Mutating a nanobody against archaeal Rpo4

The target was subunit Rpo4 of an archaeal DNA-directed RNA polymerase: MIGKEILEEKIIPQAEVREILEEILKNEEEPVYEQKVTLDFLRKFVKISREDAEKAIKELLNLSEKIKPKIAVKLVDLLPSDEDEVRAVFAKERFTLTNDEVGEILKVLDKYRPK

The starting binder was a nanobody of 126 residues: QVQLVESGGGLVQAGDSLRLSCAASGRTDSINIMAWFRQAPGKEREFVAAIRTLLGSTYYADSVRGRFTISKDNAKNTVNLRMNSLKSEDTAIYYCAAIDLSGIYLSGYIGGYIYWGQGTQVTVSS

A model of the two together, with the target as the first chain:
């Protein structure tokens, strides 16, 4: 049995959702319309591979205790490209990132950003 | 639950502009994407434009790229579609959609949940 936190919170990156839907719809005789539309949106907005998303999330979690799993996944799902966009992802948090913290986040995201 | 109300449809001439609005209410915190779709008589509903709710990146169908602009007004919790250089081929019922990509089912089901508006008619005469 996996720990209680894992059972109560299954947060996966949208790159993984895309990959799962690609497999489901490849084999589906009568695809559900909402799944088709969802996959179309994931293909439009999510360009990072599942593998790179998982690596990026691990690196983000190791940067700071301020970066919880939900925020790490959100950062990778959105791939903010500058300081203002990073700060927007954290806008509802009760803390403010320093300029150095923002820079370290961007460095990780840029390493995995699709070309 | 999310409720979507479209407005701004009407009858216009080819070459005219029109602005559609979609007001979102309810539990909107989980909505990742707002979009416009359209459905012409005898055709399937097709994608028009989408915007990510947080960072505002946009995507357009090829048939409307350069003519239509999707934007979000965070203060009013609305999404707008400005339609320029309208053509008779743009005649359709336009639907606002809100897409929730969050959540994981224990049964292994994966998919977005989509909330739809009631639609607003746009008719472009030649």
């Amino acid at each position: 049995m996996i720990g209680k936190e894992i059972l109560e919170e299954k947060i996966i990156p949208q790159a993984e959702v895309r990959e799962i839907l690609e497999e489901i719809l490849k084999n589906e005789e009568e695809p559900v319309y909402e799944q088709k539309v969802t996959l179309d949106f994931l293909r439009k907005f999510v360009k990072i591979s599942r593998e790179d998303a998982e690596k990026a999330i691990k690196e983000l979690l190791n940067l700071s205790e301020k970066i919880k799993p939900k925020i790490a996944v959100k950062l990778v799902d959105l791939l903010p490209s500058d300081e203002d966009e990073v700060r927007a992802v954290f806008a509802k948090e009760r803390f403010t990132l320093t300029n150095d913290e923002v820079g370290e986040i961007l460095k990780v995201l840029d390493k995995y950003r699709p070309k | 639950q999310v409720q979507l109300v479209e407005s701004g449809g009407g009858l216009v001439q080819a070459g005219d502009s029109l602005r559609l609005s979609c007001a979102a209410s309810g539990r909107t915190d989980s909505i990742n994407i707002m979009a416009w779709f359209r459905q012409a008589p005898g055709k399937e509903r097709e994608f028009v434009a989408a915007i990510r709710t947080l960072l505002g990146s946009t995507y357009y169908a090829d048939s409307v790229r350069g003519r239509f602009t999707i934007s979000k007004d965070n203060a009013k919790n609305t999404v707008n579609l400005r339609m320029n250089s309208l053509k008779s081929e743009d005649t359709a019922i336009y639907y606002c959609a809100a897409i929730d990509l969050s959540g994981i089912y224990l049964s292994g089901y994966i998919g977005g949940y989509i909330y739809w508006g009631q639609g607003t008619q746009v008719t472009v005469s030649s």

The site was mostly helical. Target Phe41 and Phe45 lay against the binder's framework and its three binding loops, CDR1 to CDR3. CDR2 also reached target Leu78, Pro80 and Glu85, while CDR3 met target Gln14, Leu21 and the stretch from Glu34 to Thr38.

All structures and effects on binding described here were computed, not measured. Numbering runs sequentially along each chain, without an antibody scheme. Every mutation was in the binder, and each mutant was built on and compared with the best design so far, called the template.

In the model, Arg52Gln with Leu55Gly appeared to leave the binder worse at binding. In CDR2, Arg52 had hydrogen-bonded to target Gln14 and the Asp77 backbone and touched Phe45 and Leu78, whereas glutamine kept only Phe45. Leu55 had covered target Leu78, Pro80 and Glu85, which glycine largely vacated. Either loss could have mattered.

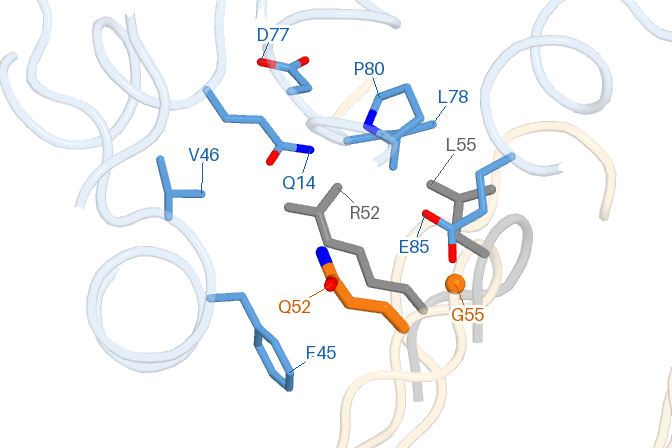
Arg52Gln and Leu55Gly near target Gln14, Phe45 and Leu78, with old side chains gray, new ones orange and target residues blue. Each close-up shows one of several predicted models, with close polar atoms joined by dashes; only those that persist from model to model count as bonds in the text.

Ile104Val made the predicted hold neither tighter nor looser. The shorter CDR3 side chain only grazed target Ile12, where isoleucine had rested, suggesting that this contact contributed little.

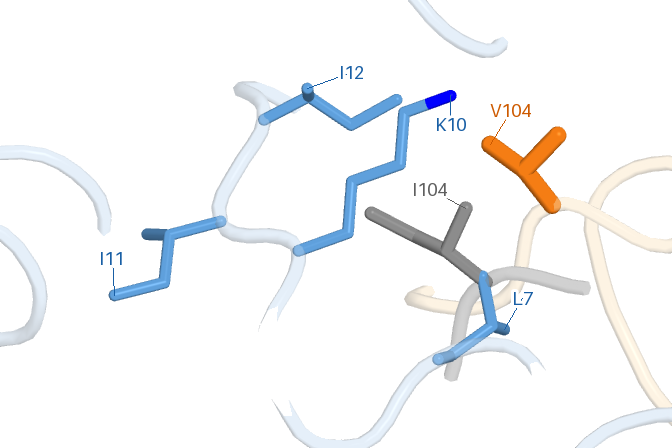
Ile104Val beside target Lys10 and Ile12.

For Ala50Glu, predicted binding deteriorated sharply. Like alanine, this CDR2 glutamate touched target Phe41 and Phe45, and it added a salt bridge to Lys44. Crowding a large, charged group against aromatic rings probably cost more than the bridge repaid.

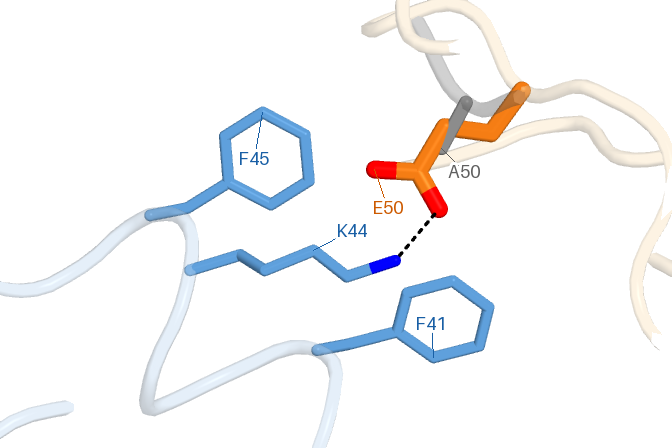
Ala50Glu with target Phe41, Lys44 and Phe45.

With Ile99Pro and Leu101Val introduced into CDR3, computed affinity fell steeply. Proline still met target Phe41, and valine still met Leu42, exchanging side-chain contact with Gln14 for a backbone hydrogen bond. Binder Gly112 lost its hydrogen bond to target Thr38. Proline may have strained the loop, but neither mutation was tested alone.

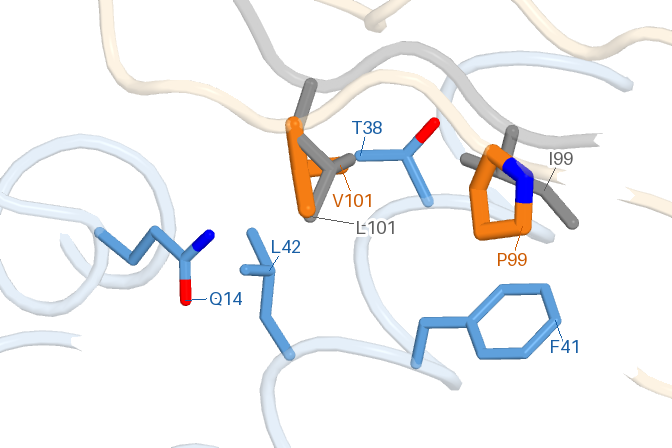
Ile99Pro and Leu101Val with target Gln14, Phe41 and Leu42.

Ile51Thr with Arg52Leu left the modelled binder worse at binding. Position 51 had no lasting target contact in either form. Leucine at 52 retained target Phe45 but lacked arginine's reach and hydrogen-bond donors, making it the likelier cause.

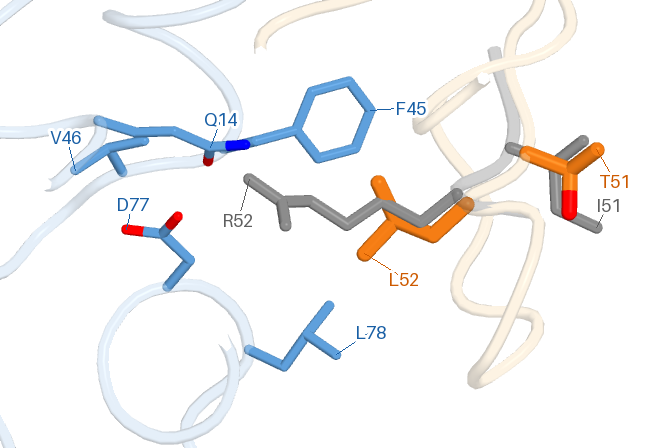
Ile51Thr and Arg52Leu near target Gln14, Phe45 and Asp77.

Ser57Arg tightened the predicted hold and entered the template. Both serine and arginine merely brushed target Phe45 from CDR2, and binder Trp116 gained a contact with target Tyr33 that unimproved mutants had also made. These contacts did not explain the gain.

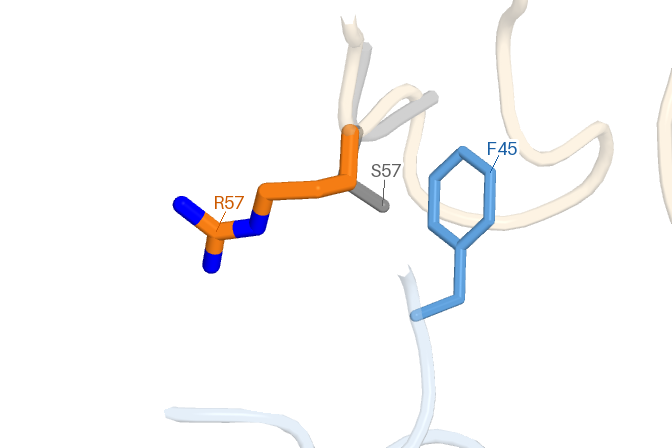
Ser57Arg beside target Phe45.

For Arg52Asp with Ile99Tyr, predicted binding deteriorated. Aspartate lost arginine's hydrogen bonds and scarcely reached target Leu78, while tyrosine lay against Thr38 instead of Phe41. The binder shifted, and its Ile33, Ala35 and Phe37 lost contacts with the target's phenylalanine pair. Reversed charge or added bulk could have been responsible.

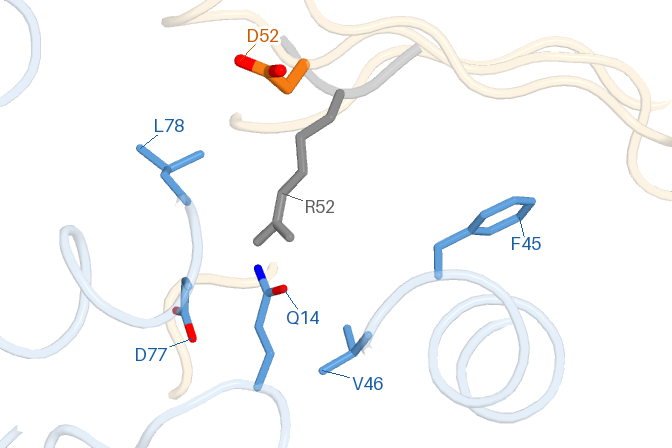
Arg52Asp with target Gln14, Asp77 and Leu78.

With Leu55Tyr introduced, computed affinity dropped greatly. Tyrosine kept target Pro80 and Glu85 and hydrogen-bonded to the Glu85 backbone, but gave up Leu78. Binder Arg52 also lost its bonds to target Gln14 and Asp77, suggesting that the ring unsettled its neighbors.

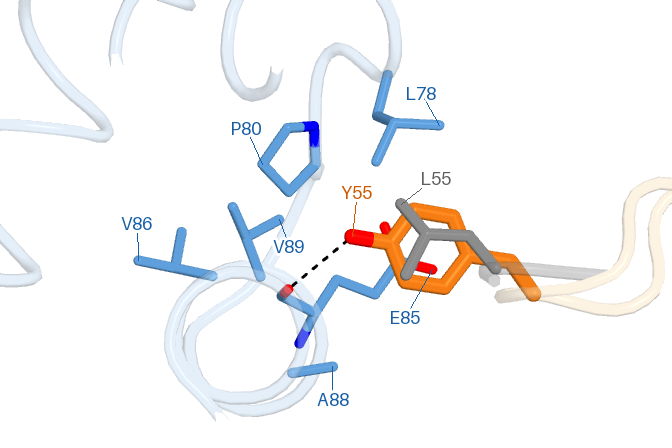
Leu55Tyr among target Leu78, Pro80 and Glu85.

Tyr59Val appeared to make the modelled binder better at binding, and it joined Arg57 in the template. Valine kept this CDR2 position's contacts with target Lys44 and Phe45 while giving up tyrosine's hydrogen bond to the Lys44 backbone. A compact nonpolar group may simply have fitted more easily.

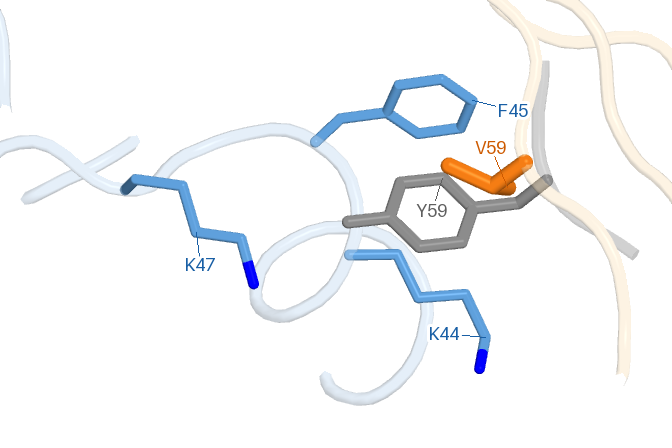
Tyr59Val beside target Lys44 and Phe45.

Leu55Asp with Ile110Phe made the predicted hold much looser. Aspartate hardly touched target Leu78 and brought a negative charge to a position facing Glu85. In CDR3, phenylalanine kept isoleucine's contacts with target Ile20, Leu21 and Gln35 and added Ile24. Position 55 was therefore the more plausible cause, although the pair was not separated.

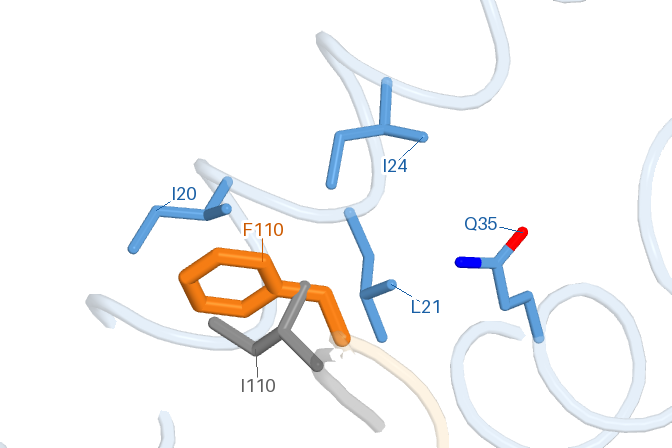
Ile110Phe with target Ile20, Leu21, Ile24 and Gln35.

For Ile99Asn with Tyr109Phe, predicted binding remained about the same. Asparagine stayed against target Phe41 and added a hydrogen bond to Thr38. At CDR3 position 109, faint contacts with target Glu34 and Gln35 disappeared. Both mutations may have been tolerated, or their effects may have cancelled.

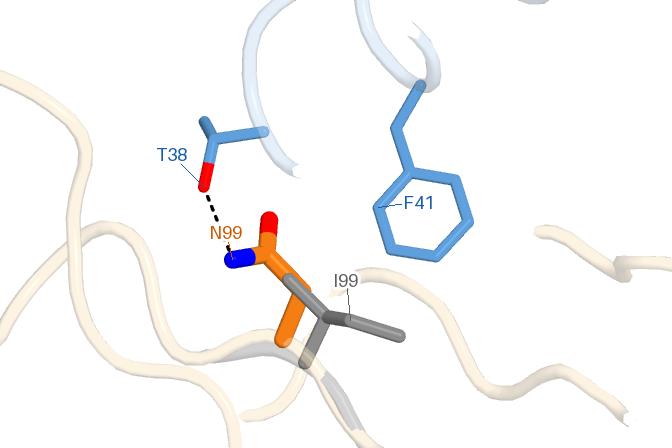
Ile99Asn with target Thr38 and Phe41.

With Leu55Gly introduced alone, computed affinity fell. Glycine again left target Leu78 and Pro80 uncovered, and binder Arg52 and Arg57 lost their respective hydrogen bonds to target Gln14 and the Leu78 backbone. Leucine probably both filled this patch and steadied the loop.

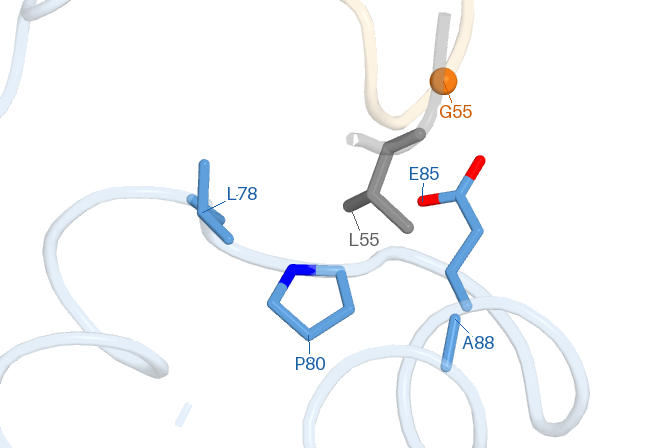
Leu55Gly near target Leu78, Pro80 and Glu85.

In the model, Ala50Met left the binder worse at binding. Methionine kept target Phe41 and Phe45 and reached Lys44, but binder Ala35 and Phe47 lost touch with target Phe41. Since this side chain was uncharged, size itself seemed to be a problem at position 50.

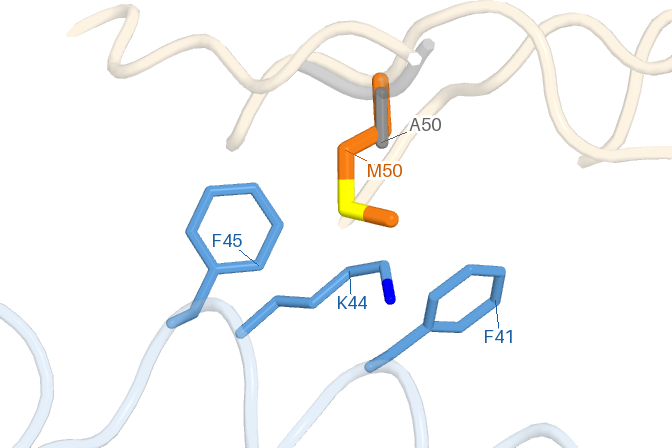
Ala50Met with target Phe41, Lys44 and Phe45.

Ile104Met had little effect on the predicted hold. In this template isoleucine only skimmed target Lys10, whereas methionine settled against Val17. As with valine, changing this position's nonpolar contacts seemed to matter little.

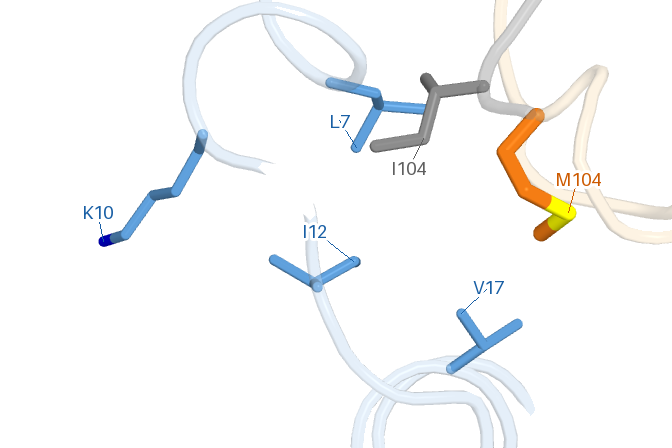
Ile104Met near target Lys10, Ile12 and Val17.

For Arg57Ser with Gly112Pro, predicted binding deteriorated. In the current template, Arg57 hydrogen-bonded to the backbone of target Leu78 and Leu79 and formed a salt bridge with Glu85. Serine lost these links, which offered a possible reason for arginine's earlier benefit. Proline, lacking an amide hydrogen, also lost the backbone bond from CDR3 to target Thr38.

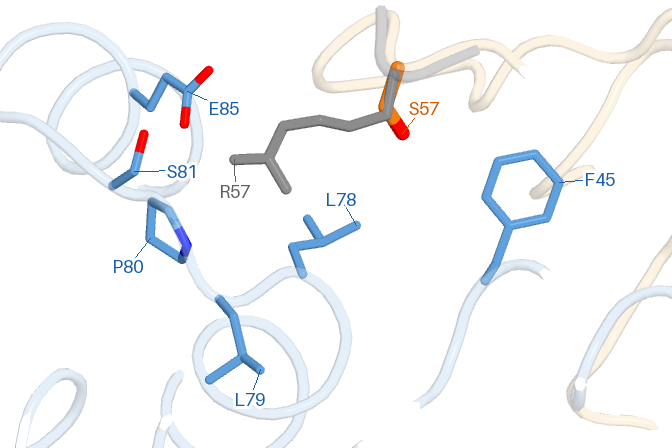
Arg57Ser with target Leu78, Leu79 and Glu85.

With Leu55Trp and Ile114Phe introduced, computed affinity fell. Both rings kept the old contacts, tryptophan adding target Val89 and the CDR3 phenylalanine adding Phe41 to Glu34 and Val37. However, binder Leu54 and Arg57 lost contacts with target Leu78. As with tyrosine, bulk at 55 may have disturbed CDR2, although position 114 could also have contributed.

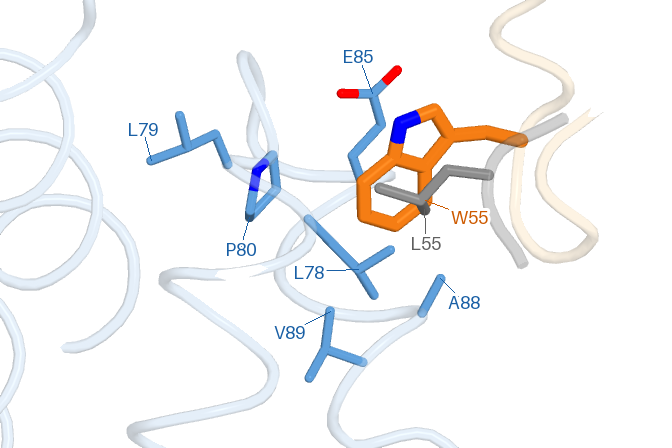
Leu55Trp among target Leu78, Pro80, Glu85 and Val89.

Ile104Arg with Gly112His appeared to leave the modelled binder far worse at binding. Isoleucine had grazed target Lys10, and glycine had hydrogen-bonded to Thr38. The mutant could not be placed reliably on the target, so no new contacts were available to explain the result.

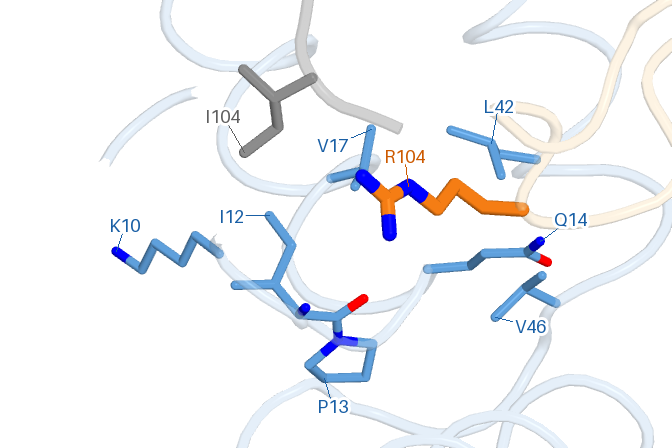
Ile104Arg laid onto the template's pose, near target Lys10, Ile12 and Val17.

Asn32Asp with Tyr113Asn tightened the predicted hold, and both entered the template. Neither original residue had made a lasting target contact. Asp32 in CDR1 only brushed target Gln14, but Asn113 in CDR3 hydrogen-bonded to target Thr38 and, through its backbone, to Glu34. Binder Tyr109 gained target Leu21, while binder Ile110 and Gly112 lost their bonds to target Gln35 and Thr38. This rearrangement may explain the gain, but neither mutation was isolated.

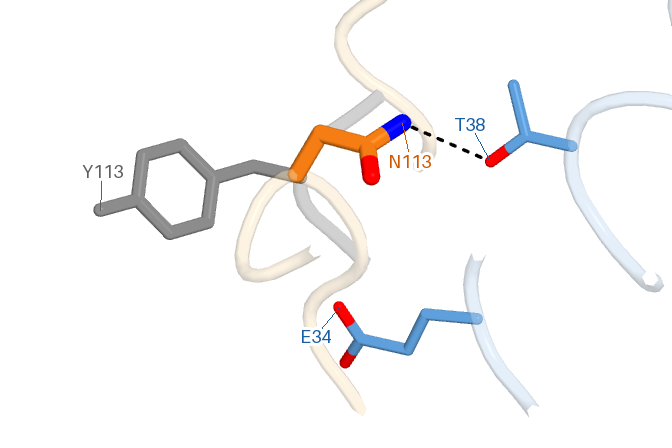
Tyr113Asn with target Glu34 and Thr38.

The best design carried Asn32Asp, Ser57Arg, Tyr59Val and Tyr113Asn, and was predicted to bind far better than the start, with a confidently modelled interface: QVQLVESGGGLVQAGDSLRLSCAASGRTDSIDIMAWFRQAPGKEREFVAAIRTLLGRTVYADSVRGRFTISKDNAKNTVNLRMNSLKSEDTAIYYCAAIDLSGIYLSGYIGGNIYWGQGTQVTVSS

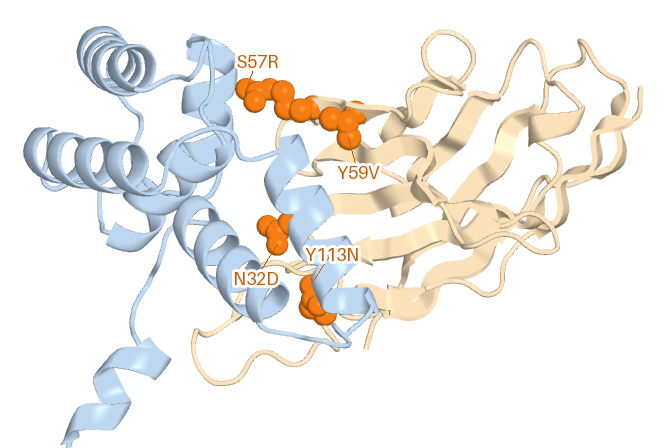
The final complex, with target pale blue, binder pale orange and mutated side chains as orange spheres.

Overall, the predictions favored a close nonpolar fit around target Phe41 and Phe45, supplied by binder Ile33, Ala35, Phe37, Phe47 and Ile99, with a small alanine at 50 and a compact valine at 59. At the target's Leu78 to Glu85 patch, they favored binder Leu55 flanked by Arg52 and Arg57, whose long side chains could donate hydrogen bonds and, for Arg57, pair with the glutamate. Target Glu34 and Thr38 seemed to suit a small polar partner such as binder Asn113, although it was tested only alongside Asp32. Binder position 104 accepted valine or methionine.

The predictions argued against enlarging binder position 50 or replacing Leu55 with glycine or tyrosine, even where a new contact formed. On the weaker evidence of paired mutations, they also disfavored replacing Arg52 or Gly112, placing aspartate or tryptophan at 55, and placing proline at 99.